# Tuning a nanobody against ChaB

The starting design is a 113-residue nanobody (VHH) modelled against the bacterial cation transport regulator ChaB. None of these binders was made or assayed, so all structures and binding effects are predictions.

Target: MAELNAEKRDDLDKGSFAFPKQRKEPLEDATHVRNAIARFNQVKDVSDDERDEAWKRIKAAAKKHGVDVKEKSWREIGK

Starting design: QVQLQESGGGLVQPGGSLRLSCAASGTIASDDVMGWYRQAPGKERELVASILDPDDTFYAESVEGRFTISRDNVKNTLYLQMNSLKPEDTAMYYCRDYKSQSWGQGTQVTVSS

The predicted pose of the binder on its target:
Amino acid sequence: MAELNAEKRDDLDKGSFAFPKQRKEPLEDATHVRNAIARFNQVKDVSDDERDEAWKRIKAAAKKHGVDVKEKSWREIGK
Amino acid sequence: QVQLQESGGGLVQPGGSLRLSCAASGTIASDDVMGWYRQAPGKERELVASILDPDDTFYAESVEGRFTISRDNVKNTLYLQMNSLKPEDTAMYYCRDYKSQSWGQGTQVTVSS
């Protein structure tokens, strides 16, 4: 009955988050890309390597959705 | 170009309350991310709260349960209701609009007995 919604969610699951393991920070549109940047440093229990990978995903999503990102790295967020 | 102006800061005793306002000039997206940051002396600026829509808010652990972020899209104004204030909440508070990447000038909050 709700199988289509579950299937659609699964399609977005791994490639649609900045932090896929934690399932944090969806990247599905421009607003969510900005939200992921805003809340980036608040994702707990992640390594700097995971942050580097999340940032790569954010930059790719920003390009896809037309979001201007002035930060050169996640270390510049909020500064 | 969006210009942001914070107000509502001041001196308050521990346990007190303040409501910060951030008035926006120009066009801001009512459906995009805004947030409040704070910076205490000698520390880096930190995110306090952010809002995407009324059902999608985030709070720093240190303020959760005490602060409430909200937005009035008619008035183009972002709010931060701060209850049960503590000395460690003393800081300059800044408003940010993520779409325009604008910052406000800040409003000082001082919590002192």
């Amino acid at each position: 009955m709700a199988e289509l919604n579950a299937e659609k969610r699964d399609d977005l699951d791994k490639g649609s988050f900045a932090f896929p393991k934690q399932r944090k920070e969806p990247l599905e549109d421009a607003t969510h890309v900005r939200n992921a940047i805003a809340r980036f440093n608040q994702v707990k229990d992640v390594s700097d390597d995971e942050r580097d990978e999340a940032w790569k995903r954010i930059k790719a999503a920003a390009k896809k959705h037309g979001v201007d990102v002035k930060e050169k790295s996640w270390r510049e967020i909020g500064k | 170009q969006v210009q942001l102006q914070e107000s509502g800061g001041g001196l308050v005793q521990p346990g007190g309350s303040l409501r910060l306002s951030c008035a926006a000039s120009g066009t801001i997206a009512s459906d995009d991310v805004m947030g409040w940051y704070r910076q205490a002396p000698g520390k880096e600026r930190e995110l306090v709260a952010s809002i995407l829509d009324p059902d999608d808010t985030f709070y720093a652990e240190s303020v959760e349960g005490r602060f409430t972020i909200s937005r009035d899209n008619v008035k183009n104004t972002l709010y931060l209701q701060m209850n049960s204030l503590k000395p460690e909440d003393t800081a300059m508070y800044y408003c940010r609009d993520y779409k325009s990447q604008s910052w406000g000038q800040g409003t000082q909050v001082t919590v002192s007995s």

Numbering runs sequentially along each chain, without an antibody scheme. The binder's CDR1 and CDR2, with Y98 and K99 of CDR3, cover a helical face of the target running from T31 to Q42. Binder D32 and D56 form salt bridges with target R34 and R39. Binder Q101 and several framework residues reach the target's loops, where binder E44 pairs with K79 and binder E61 with K44.

## Design 1: I to L at position 51, L to I at 52, F to Y at 58

Binder I51 grazes target R39, L52 rests on target T31, and F58 lies against target R39 and Q42. Owing to these mutations, the complex is predicted to weaken greatly. No reliable pose emerges, and the three effects cannot be separated.

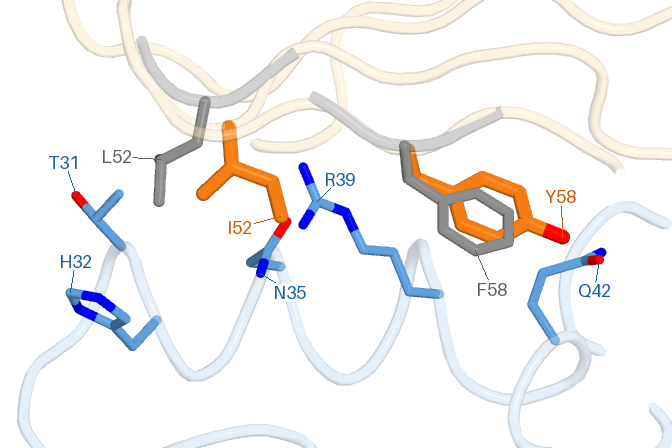
Positions 52 (L to I) and 58 (F to Y) overlaid on the earlier pose near target T31, R39 and Q42, with old side chains gray, new ones orange and target residues blue. Each close-up shows one of several predicted models, with close polar atoms joined by dashes; some don't hold up in repeat predictions, and the text doesn't count them.

## Design 2: T to I at position 57, F to M at 58

Binder T57 only brushes target R39, beside the F58 ring. Should both be replaced, recognition of the target is expected to deteriorate. The placement becomes uncertain, so contacts offer no explanation.

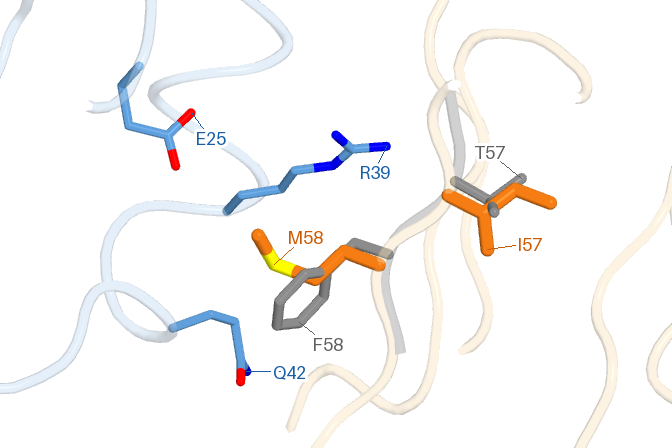
T to I at 57 and F to M at 58, with target E25, R39 and Q42.

## Design 3: D to A at position 56

Binder D56 holds target R39 through a salt bridge and a backbone hydrogen bond. In the alanine variant, the predicted hold is much weaker, with no dependable pose. Alanine cannot pair with arginine, so the lost carboxylate is the likely cause.

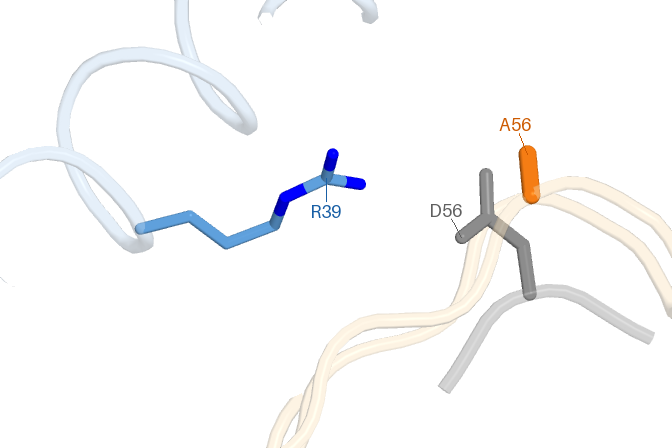
D to A at 56, with target R39.

## Design 4: D to H at position 31, T to K at 57

Binder D31 and T57 sit at the rim, skimming target T31 and R39 respectively. This mutant is predicted to be affinity-enhancing and replaces the start as the best design so far. Both new residues remain peripheral and binder E61 loses its bridge to target K44, so contacts do not explain the gain.

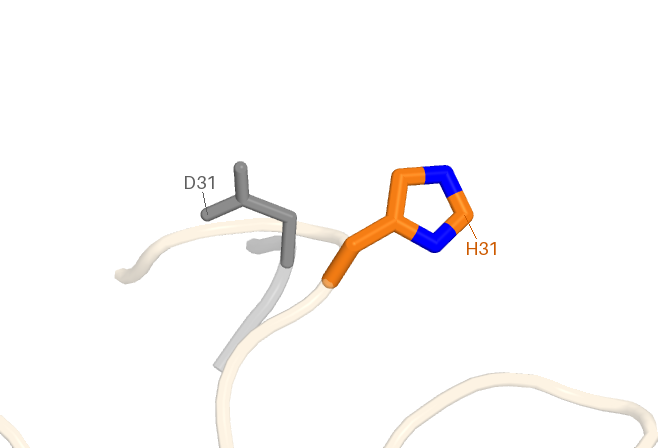
D to H at 31, with no target residue close enough to draw.

## Design 5: F to G at position 58

Binder F58 covers target R39 and Q42. Owing to this mutation, the modelled complex strengthens, and glycine is carried forward.

G58 hardly reaches R39, but binder L47 now lies against target Q42 and makes a backbone hydrogen bond with it. The bridge from binder E61 to target K44 returns, although binder Q101 loses a hydrogen bond to target D68. The ring may have been holding the framework away: a residue can make contacts while obstructing better ones.

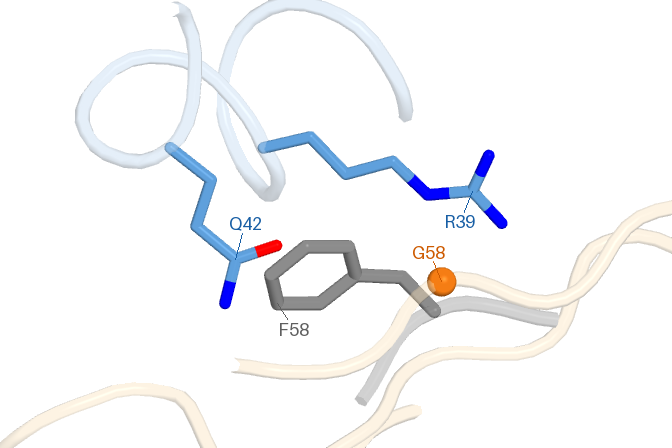
F to G at 58, with target R39 and Q42.

## Design 6: D to Y at position 56, G to K at 58, Y to F at 98

Binder D56 and G58 face target R39, while Y98 rests on target R34 and A38. Should these mutations be made, predicted recognition deteriorates sharply. No trustworthy pose remains. Losing the acid while adding a positive charge near R39 plausibly hurts; position 98 cannot be judged here.

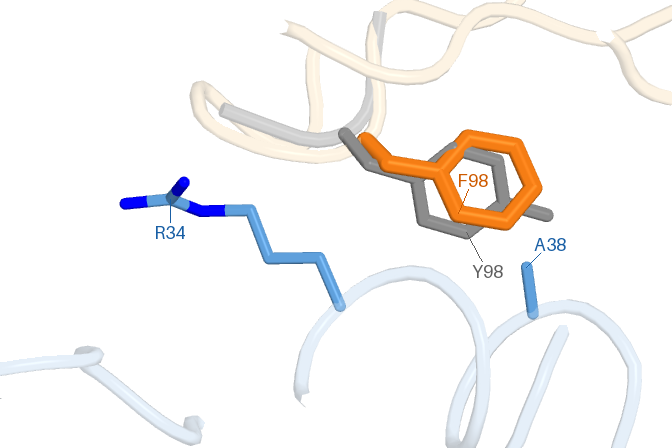
Y to F at 98 overlaid on the earlier pose, with target R34 and A38.

## Design 7: V to T at position 33, D to A at 56

Binder V33 nestles against target R34 and N35, and D56 pairs with target R39. In this variant, the computed hold is far weaker and the pose unresolved. Alanine at 56 was damaging alone, so this says little about threonine.

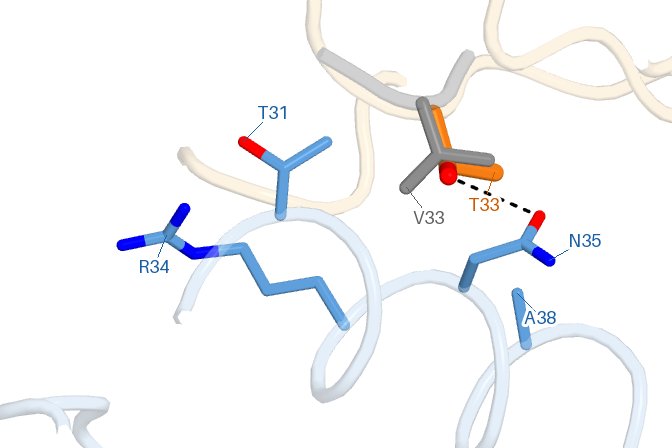
V to T at 33, with target T31, R34, N35 and A38.

## Design 8: L to A at position 52, D to S at 53, Y to F at 98

Binder L52 leans on target T31, D53 has no consistent contact, and Y98 meets target R34 and A38. The prediction classes this mutant as affinity-enhancing, making it the best design so far.

A52 lightly touches target T31, N35 and R39, S53 stays clear, and F98 keeps the A38 contact. Binder R96 gains a salt bridge with target E71 and Q101 regains its bond to target D68, while L47 no longer packs against target Q42. Trimming side chains may let CDR3 settle better, but no single mutation can be credited.

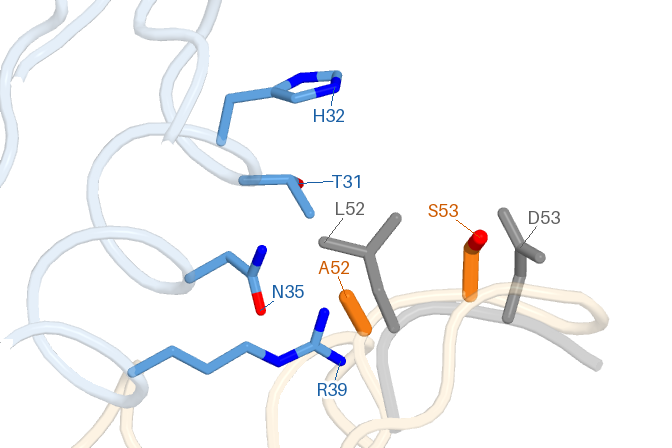
L to A at 52 and D to S at 53, with target T31, H32, N35 and R39.

## Design 9: S to H at position 50, G to Y at 58, F to Y at 98

Binder S50 hydrogen-bonds to target R39, G58 lies nearby, and F98 covers target A38. Owing to these mutations, the complex is expected to weaken severely. Its pose is uncertain, but two added rings could crowd R39.

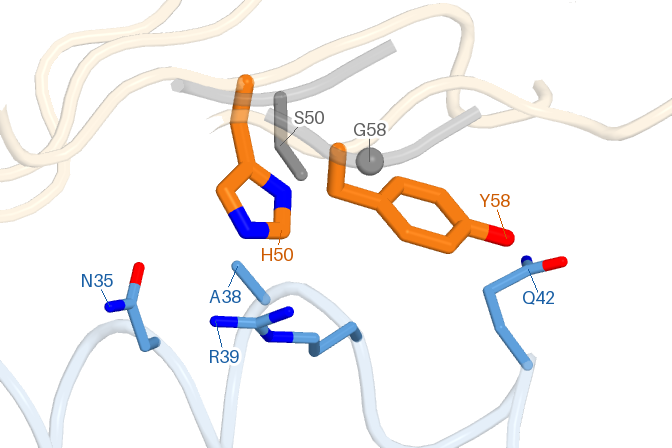
S to H at 50 and G to Y at 58, with target N35, A38, R39 and Q42.

## Design 10: S to Q at position 50, D to E at 56, R to S at 96

Binder S50 and D56 both engage target R39, and R96 pairs with target E71. Should all three change, modelled recognition deteriorates badly, leaving no credible pose. Longer side chains may misalign the bonds to R39, and serine cannot form the E71 bridge.

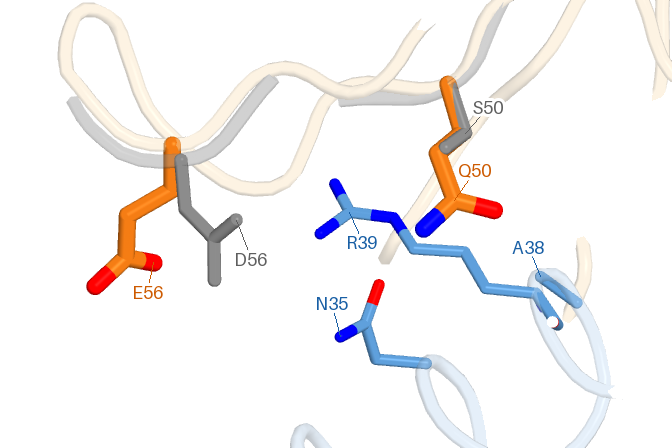
S to Q at 50 and D to E at 56 overlaid on the earlier pose, with target N35, A38 and R39.

## Design 11: D to E at position 56, Y to S at 59, F to I at 98

Binder D56 grips target R39, Y59 grazes target Q42, and F98 sits on target A38. In this variant, the predicted hold is much weaker.

E56 leaves R39 to hydrogen-bond with target H32, I98 shifts to target R34, and S59 still grazes Q42. Binder K99 comes close to the like-charged R34. The bridges to target E71 and K79 vanish, as does binder Y37's contact with target G78. Side-chain length may matter alongside charge at 56, though the other mutations could contribute.

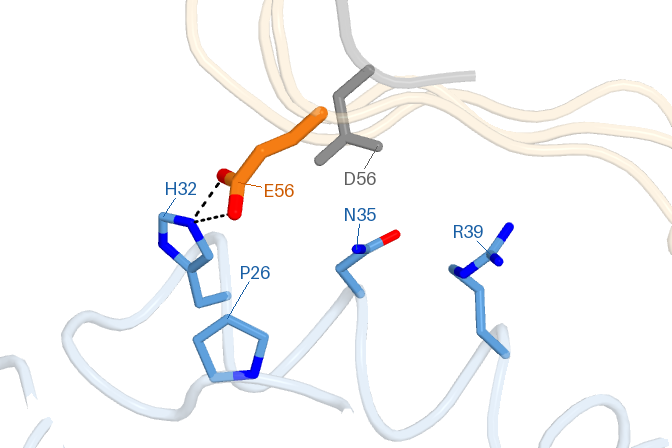
D to E at 56, with target P26, H32, N35 and R39.

## Design 12: V to P at position 33, S to D at 50, F to H at 98

Binder V33 contacts target R34 and N35, S50 bonds to target R39, and F98 contacts target A38. This mutant is computed to be strongly affinity-reducing, with no settled pose. Proline may distort CDR1, and histidine may suit the alanine's methyl group poorly. Another acid near R39 does not rescue the combination.

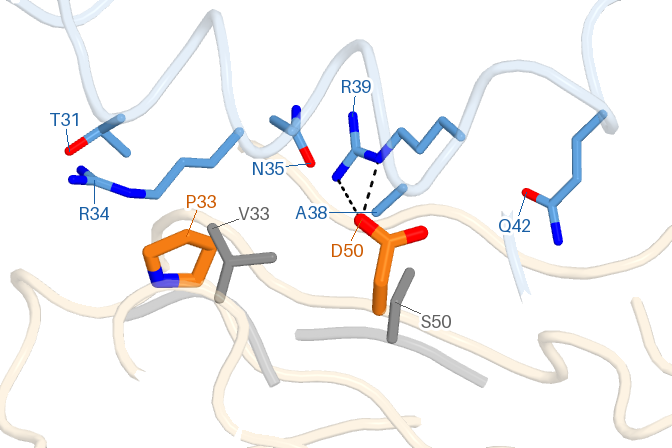
V to P at 33 and S to D at 50, with target T31, R34, N35, A38, R39 and Q42.

## Design 13: D to S at position 32

Binder D32 now rests on target T31, without its original bridge to R34. Owing to this mutation, the predicted complex weakens greatly.

S32 scarcely reaches T31. Binder V33 loses target R34, Y37 loses target G78, and E61 loses target K44. Such scattered losses suggest that aspartate helps position the whole binder.

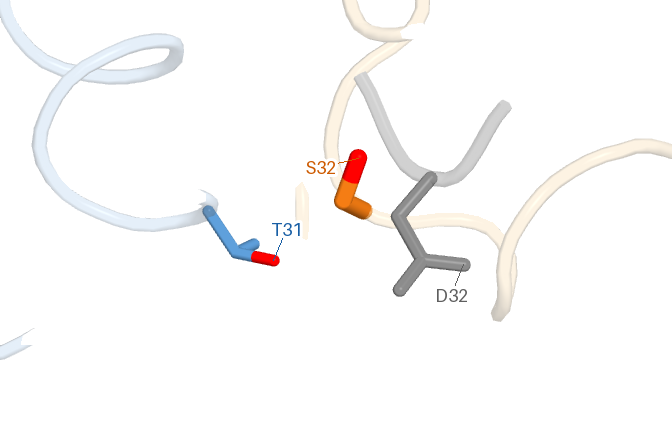
D to S at 32, with target T31.

## Design 14: H to I at position 31

Binder H31 has no lasting target contact. Should it become isoleucine, recognition is predicted to deteriorate. I31 has no lasting contact either, so any effect may be indirect, perhaps through CDR1's shape.

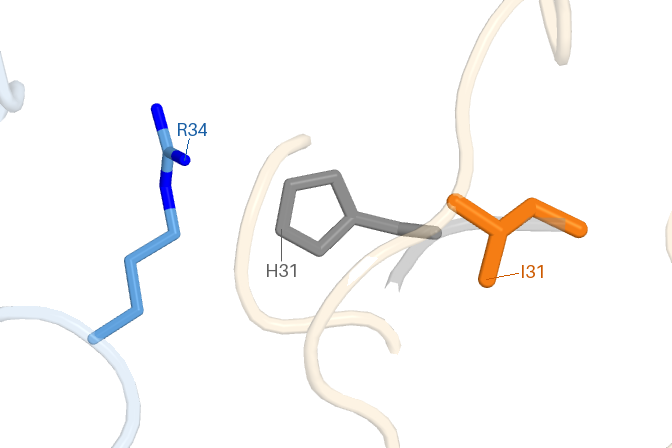
H to I at 31, with target R34.

## Design 15: K to T at position 57

Binder K57 just brushes target R39. In the threonine variant, the expected hold is about the same, and lysine is retained. T57 is equally peripheral. This hints that histidine at 31 supplied the gain in design 4, although the surrounding sequence has since changed.

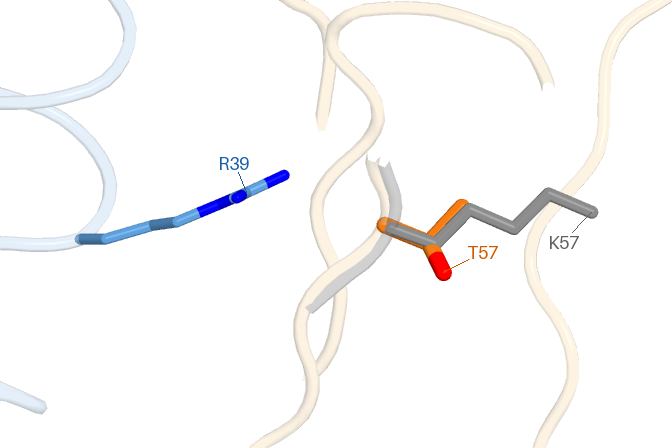
K to T at 57, with target R39.

## Design 16: H to D at position 31, K to L at 99, Q to N at 101

Binder H31 stands clear of the target, K99 lies along target R34, and Q101 hydrogen-bonds to target D68 while touching K70. The predicted class is strongly affinity-reducing, and the pose is unreliable. Asparagine may be too short to reach D68, but the other mutations could also be responsible.

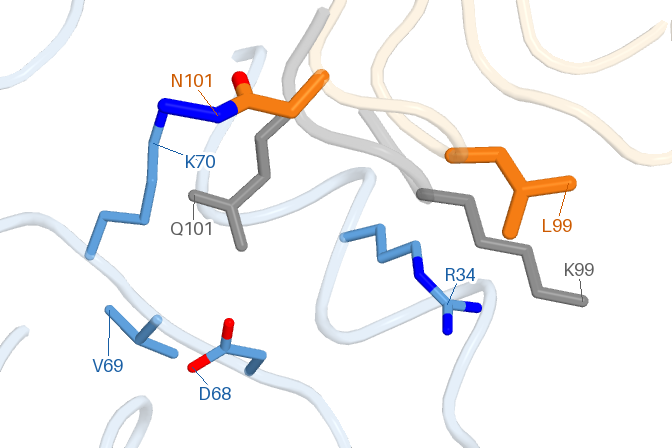
K to L at 99 and Q to N at 101, with target R34, D68, V69 and K70.

## Design 17: D to I at position 32

Binder D32 sits against target T31. Owing to this mutation, the complex is predicted to weaken greatly, with no convincing pose. Both a small polar and a larger hydrophobic replacement fare poorly, suggesting that the acid matters, perhaps because target R34 is nearby.

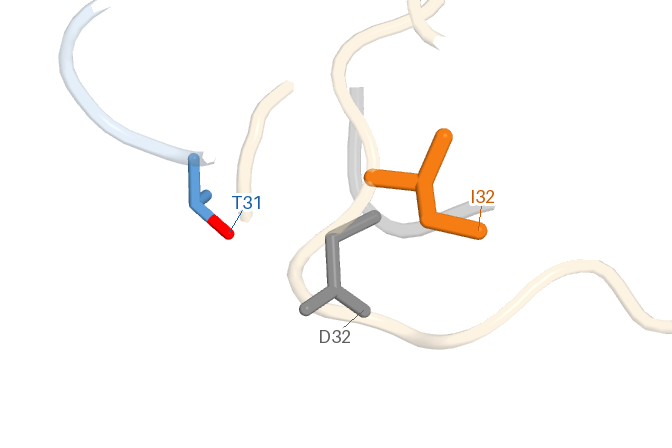
D to I at 32, with target T31.

## The resulting design

Design 8 is the best overall, with a confidently modelled interface and predicted binding far better than the start. It carries H31, A52, S53, K57, G58 and F98.

Final design: QVQLQESGGGLVQPGGSLRLSCAASGTIASHDVMGWYRQAPGKERELVASIASPDDKGYAESVEGRFTISRDNVKNTLYLQMNSLKPEDTAMYYCRDFKSQSWGQGTQVTVSS

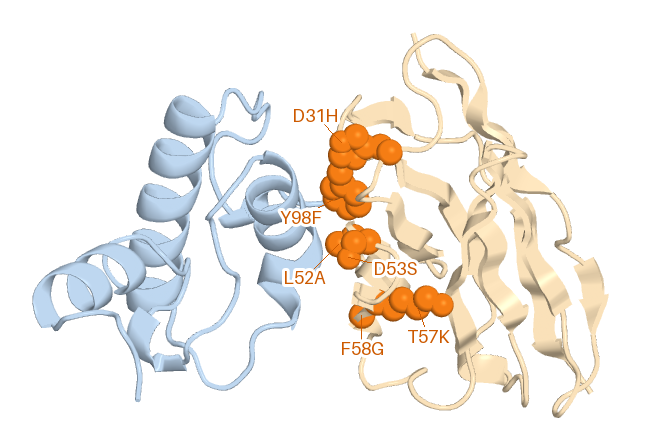
The final complex, with the target pale blue, the binder pale orange and changed side chains as orange spheres.

## What ChaB wants from a binder

The predictions favor aspartate at binder position 56, paired with target R39, and aspartate at 32, against target T31; single replacements at either are very costly. They also favor glycine at 58, which appears to let the framework approach target Q42. Histidine is preferred to isoleucine at 31, while 57 accepts lysine or threonine.

Other preferences are less certain, because these positions changed only in groups or not at all. Small binder residues at 50 and 52 suit the area around target R39, with serine 50 supplying a hydrogen bond. Binder V33 and F98 provide nonpolar packing along target R34, N35 and A38. At the target's loops, binder E44, E61 and R96 complement K79, K44 and E71, Q101 bonds to D68, and Y37 and W103 cover G78.

The models argue against removing either key aspartate and, more tentatively, against lengthening the acid at 56 or adding bulk around target R39.